Interviewer: How does a binder cover an exposed strand edge, greasy helices and scattered charges all at once? That is the problem posed by this general stress protein from Bacillota, which contains an FMN-binding split barrel domain.

The target sequence is: MSEHLTTDPEAIETVRELIKDIDTAMLTTISGERLVSRPMKTQEIEFDGDLWFLTKKDTSKYEDILQDPRVNVSYAGKSYVSISGTAEFVDDPARKKEMLNKIIEKILDTSPDDPNLLLIKIHTETAEYWESGSAIKMVTHLLKKAVGKTSDPKSEPGLNEKVDLSHAPKS

The starting 85-residue minibinder is: GISIKVNLGPFSFYEGEYDFSKPEDRERFKKDVRKKLDKEVKKLSKEEREHYEKNFDQLAFELMQIYLGILKRLRYKNLFEKLKQ

A model of the two together, with the target as the first chain:
């Protein structure tokens, strides 16, 4: 077992910066023997250690979460982030009102008093993110330098690209 | 609490996993970097492998700097000011 946990405010700030301004996330739930994902509109509420979403009761995600609360939330935008945790439905009218705006009310066809409007709280447990291309280029450059190869200015590895020291240009 | 994993090319680190002010953490980081690169280093020519071994400490130090730089960029701008004090 090699899991490491960060519990301090710095971890919350890291996740907050990674996911801010990403307006859609993919929520994955367990549906019987399958994993099922759908888009969820993110809220402009500052990340505080939990993720919050609004949904309607008559959706498959409601039934999925009741049967098995394990979920994943993924973000793809300026950052690529994967957050795992457990979901629960929360009765918090003040937070529902705080999270609603006219755009969300229109998208969900709902109002603050709608009994079918549910608040999902996700207790976050792990986050994983993938660093940008510039940092990957710096790492690639350092690895090539360490083995005695000059920089290749045309070599621009993408996100998640594994560094392969055997693929450096042959001269 | 939340566990945060950072992916940086072939390397993965957990936030808070290392305190680079501590010599034992710097040595542990070096061991982890060597372990991650071991398979690829075995594919190198003898000359490349020798250069790698000669320059490994420099590589590890520069990777520590990149990792710290990522953390500073992702946190509020005032974190950098605190580290200077």

Designer: The binder pairs its first strand with that edge and lays its helices against the target's. All structures and binding changes here are computed predictions, not observations. Each design builds on the current lead, and only improvements carry forward.

Interviewer: Is G1M likely to gain or lose affinity?

Designer: Likely to lose it. The binder's terminal glycine only grazes target T6, T7, T124 and E125, while methionine rests against target D8. An acidic partner may suit this greasy side chain poorly.

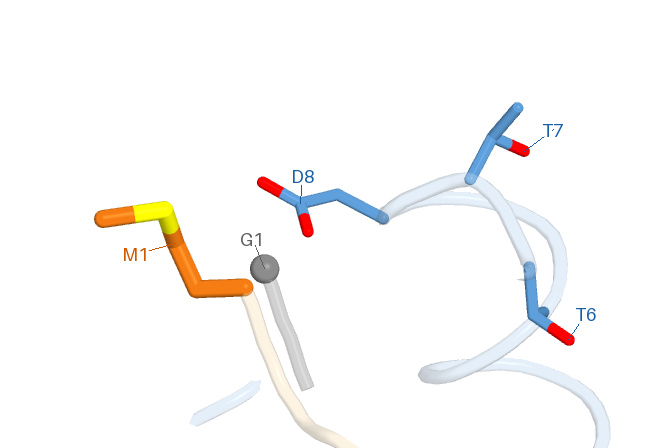
G1M beside target T6, T7 and D8, with the old side chain gray, the new one orange and target residues blue. Dashes in these pictures mark polar contacts in a single prediction; the text counts only contacts that most of the models share.

Interviewer: Were the binder to carry N7H/H51N, how would it fare?

Designer: Likely better, so this becomes the current lead. In the first strand, H7 keeps the hydrogen bond to target E128 and adds packing against Y129. In the second helix, N51 bonds to the target backbone at V147 instead of A146 and G148, while binder N55 picks up A146. Two salt bridges disappear, and neither substitution can be credited alone.

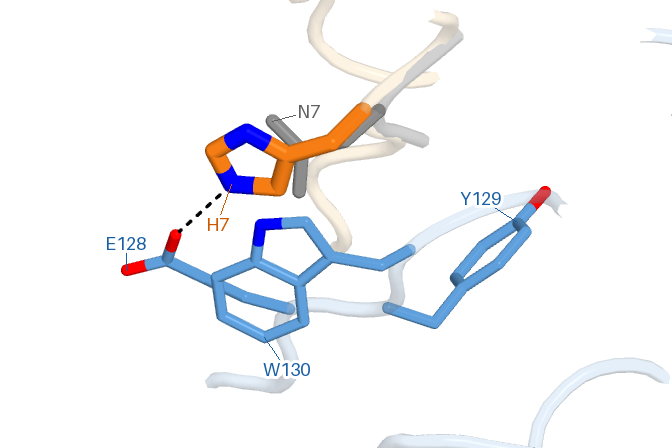
N7H beside target E128, Y129 and W130.

Interviewer: Up, down or flat: where does Y14R/L59A take binding?

Designer: Down, in the prediction. Arginine loses the tyrosine's contact with target H4. L59, in the second helix, spans target L142, L143 and A146, whereas alanine reaches only L142. Thinner hydrophobic packing may contribute.

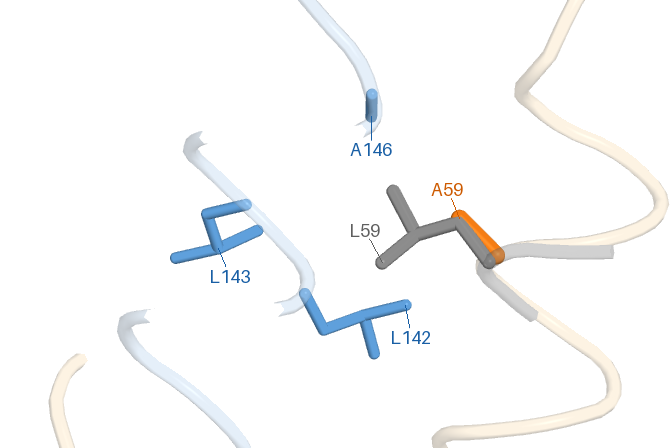
L59A beside target L142, L143 and A146.

Interviewer: Following L74F, how does the binder compare with the current lead?

Designer: It is predicted to bind comparably, so leucine stays. This second-helix position keeps target T14 and L18 and exchanges Y129 for E17, apparently an even trade.

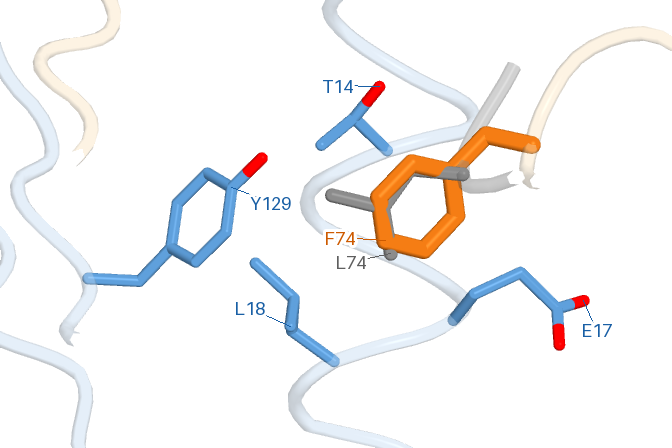
L74F beside target T14, E17, L18 and Y129.

Interviewer: Does Y14F/L44D bind less well, just as well or better?

Designer: Far less well, as modelled, with no reliable placement on the target. In the lead, Y14 touches target H4 and loop residue L44 covers target V147. A charge beside that valine could be costly, though the lost tyrosine hydroxyl may matter too.

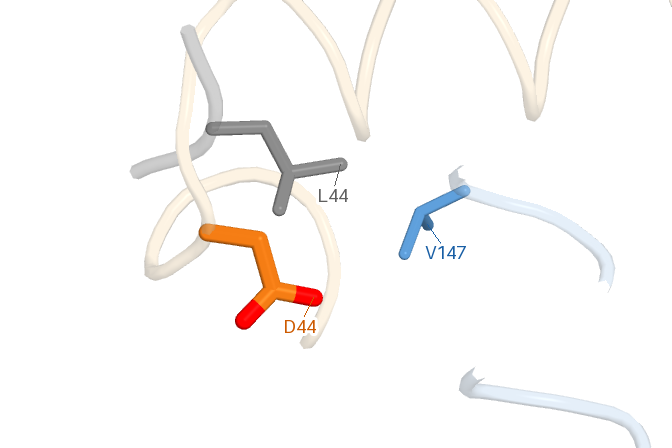
L44D laid onto the earlier design's pose, beside target V147.

Interviewer: Does S3H/G9W weaken or strengthen the grip?

Designer: It is expected to weaken it. H3 preserves the strand pairing and reaches target L5, but binder Y14 loses target H4. The loop tryptophan only skims target I136 and V139, so its bulk seems to buy little.

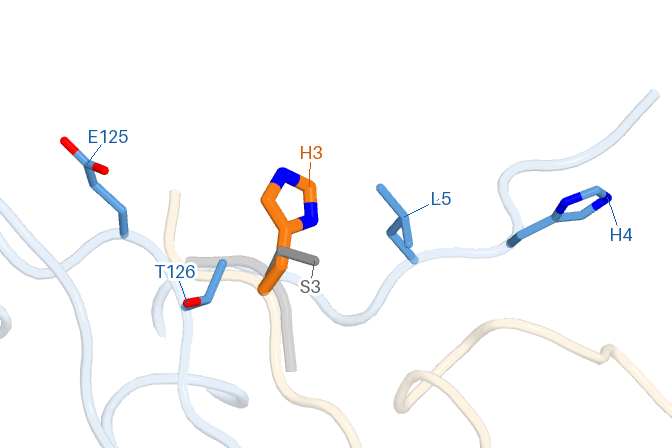
S3H beside target H4, L5, E125 and T126.

Interviewer: Should R75L gain or lose affinity?

Designer: It likely loses. R75, in the second helix, forms a salt bridge with target E10. Leucine still touches that glutamate but cannot pair with its charge, which probably explains the loss.

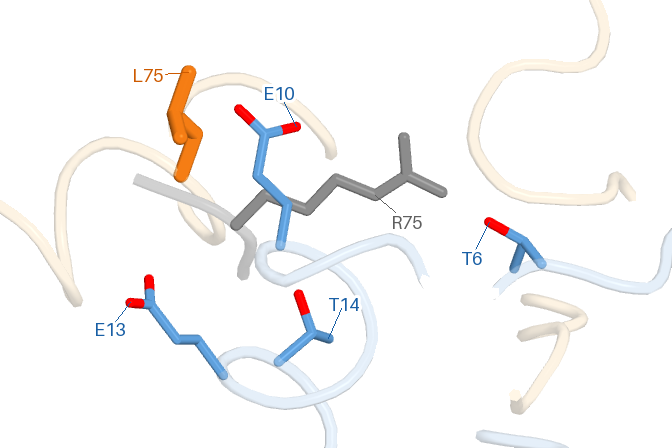
R75L beside target T6, E10, E13 and T14.

Interviewer: How would a binder carrying K5H fare?

Designer: Likely worse than the current lead. Histidine keeps the strand's backbone bonds and adds a hydrogen bond to target E128, while binder I4 loses target Y129. These mixed changes don't clearly explain the result.

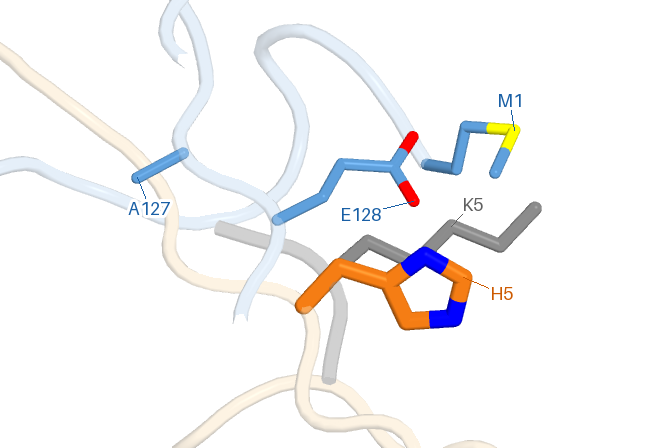
K5H beside target M1, A127 and E128.

Interviewer: Is binding up, down or flat with S3Y?

Designer: Predicted down. Tyrosine reaches target L5 and T7, but binder Y14 loses target H4, and binder I4 and L74 both lose target Y129. As with histidine here, a ring may unsettle neighbouring contacts.

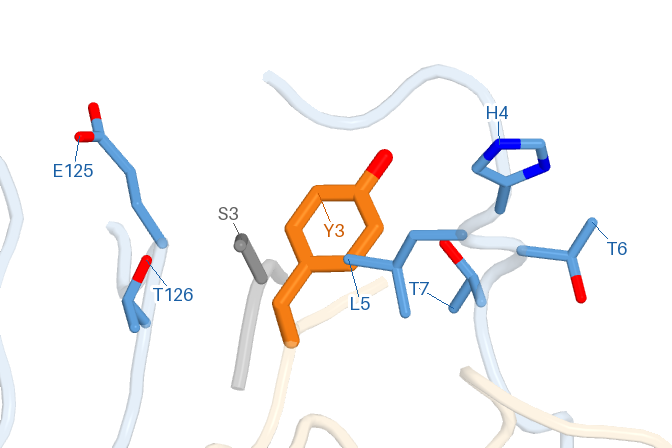
S3Y beside target H4, L5, T6, T7, E125 and T126.

Interviewer: After L8Y/N51S, how does binding compare?

Designer: It is computed to be far worse, and the binding arrangement is uncertain. L8, in the first strand, normally sits against target E131, A135 and V139, where tyrosine may not fit. Serine might also lose N51's bond to the target backbone.

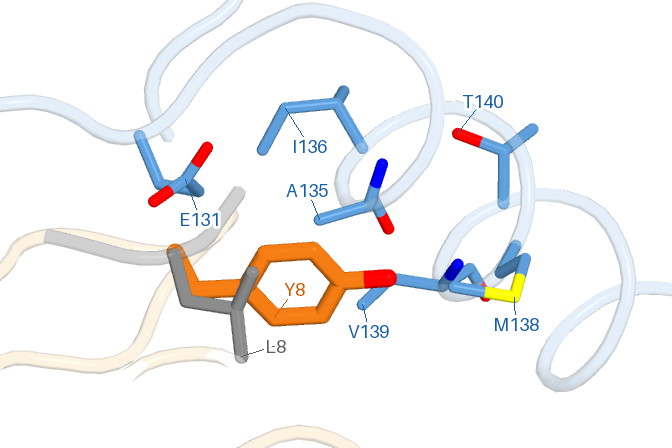
L8Y laid onto the earlier design's pose, near target E131, A135 and V139.

Interviewer: Does F11L/G16I bind better than the current lead, as well or less well?

Designer: Much less well, by prediction. F11, in the second strand, reaches target V139, while leucine makes no lasting contact. The loop isoleucine meets target D8, and binder Y14 loses target H4. Either substitution could be responsible.

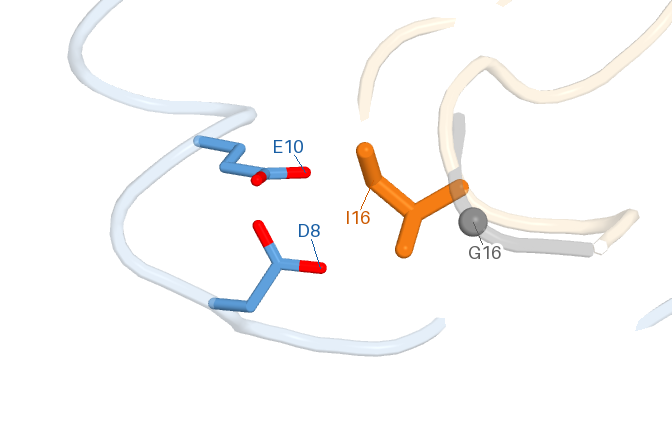
G16I beside target D8 and E10, with the old binder laid onto the new pose.

Interviewer: Would N51I/K77H strengthen or weaken the hold?

Designer: It greatly weakens the predicted hold, leaving no trustworthy complex. Isoleucine's side chain cannot reproduce N51's hydrogen bond to target V147, and mostly neutral histidine is a poor replacement in K77's salt bridge with target E17. Both second-helix changes may hurt.

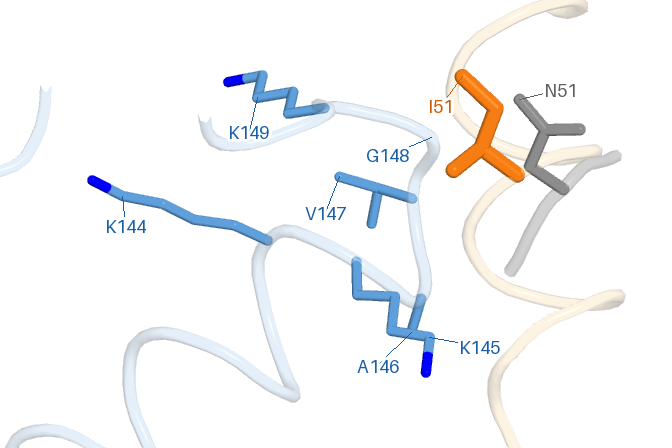
N51I laid onto the earlier design's pose, beside target K144 through K149.

Interviewer: Is affinity likely to rise or fall with K5F/P10T?

Designer: Likely to fall sharply. Phenylalanine keeps the strand pairing but removes a positive charge beside target E128. Loop position 10 makes only glancing contacts either way, though proline may help hold its shape. Binder K77 also loses its salt bridge with target E17.

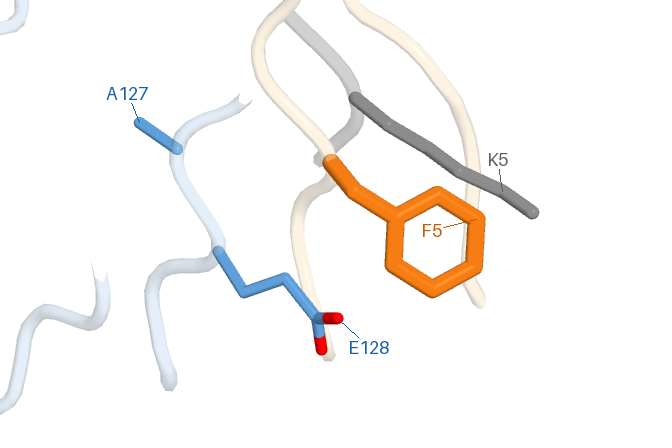
K5F beside target A127 and E128.

Interviewer: Were the binder to carry I2L/E40W, how would it do?

Designer: Likely better, and it becomes the current lead. Just before the first strand, L2 keeps isoleucine's contacts and adds target I12, V15 and F47. In the first helix, E40 has no stable partner, whereas tryptophan lies against target L143, V147 and the C-terminal tail. Both plausibly bury more hydrophobic surface, but their shares are unknown.

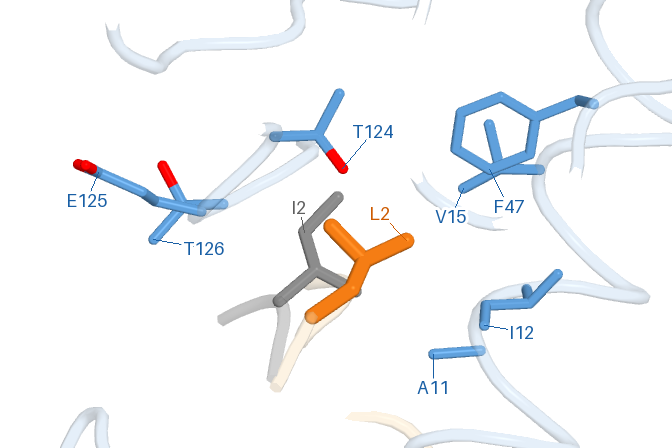
I2L beside target A11, I12, V15, F47 and T124 through T126.

Interviewer: Following L74I, how does the binder compare?

Designer: It is predicted to bind better and takes over as the current lead. In the preceding lead, L74 only brushes target T14 and L18. Isoleucine settles against both and Y129, while binder I70 gains target A135. The two side chains are equal in size, so the branching probably fits better.

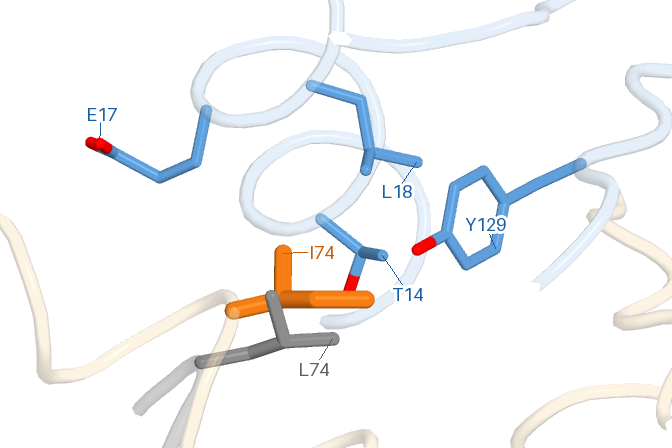
L74I beside target T14, E17, L18 and Y129.

Interviewer: Up, down or flat for Y14T/L37Y?

Designer: Far down, as computed. Threonine gives up a faint contact with target H4, and Y37, in the first helix, meets target L143 just as leucine does. Binder L2 loses target V15 and binder F11 loses target V139, suggesting that the surrounding packing is disturbed.

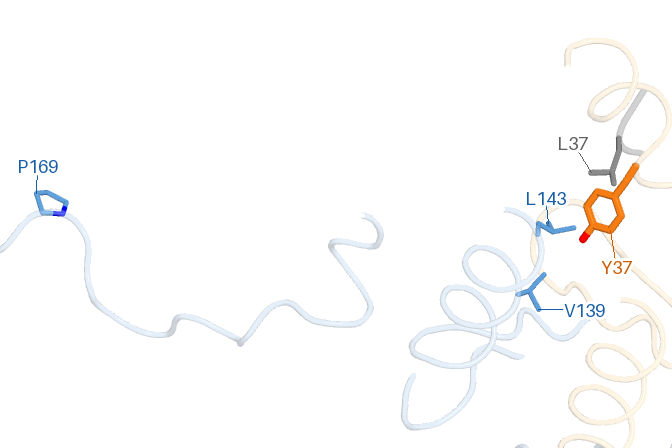
L37Y beside target V139, L143 and P169.

Interviewer: Which design comes out best overall?

Designer: The one carrying I2L/N7H/E40W/H51N/L74I, predicted to bind far better than the start, with a confidently modelled interface.

Its sequence is: GLSIKVHLGPFSFYEGEYDFSKPEDRERFKKDVRKKLDKWVKKLSKEERENYEKNFDQLAFELMQIYLGILKRIRYKNLFEKLKQ

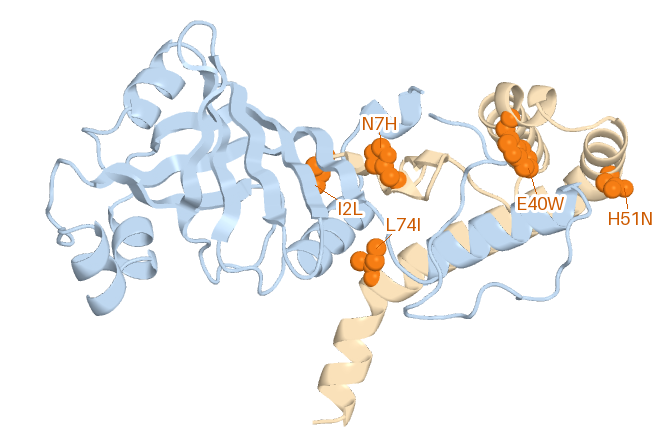
The final complex, with the target pale blue, the binder pale orange and side chains that differ from the start as orange spheres.

Interviewer: What does this target want from a binder?

Designer: The predictions favor a strand whose backbone, at binder positions 3, 5 and 7, pairs with target E125, A127, Y129 and E131. Around it they favor closely fitted hydrophobic side chains: L2 against target V15 and F47, I74 against target L18 and Y129, and binder L8, F11, L37, W40, L44 and L59 along the target helix from A135 to V147.

Polar groups complete the interface. Binder N51 and N55 bond to the target backbone, while binder E48, R73 and R75 pair with target K149, E131 and E10, respectively.

The predictions argue against methionine at binder position 1, rings at 3 or 5, and removing the charge at 75. Shrinking or charging the hydrophobic contacts, or swapping their leucines for tyrosine, also looks unfavorable, though that evidence comes only from paired substitutions.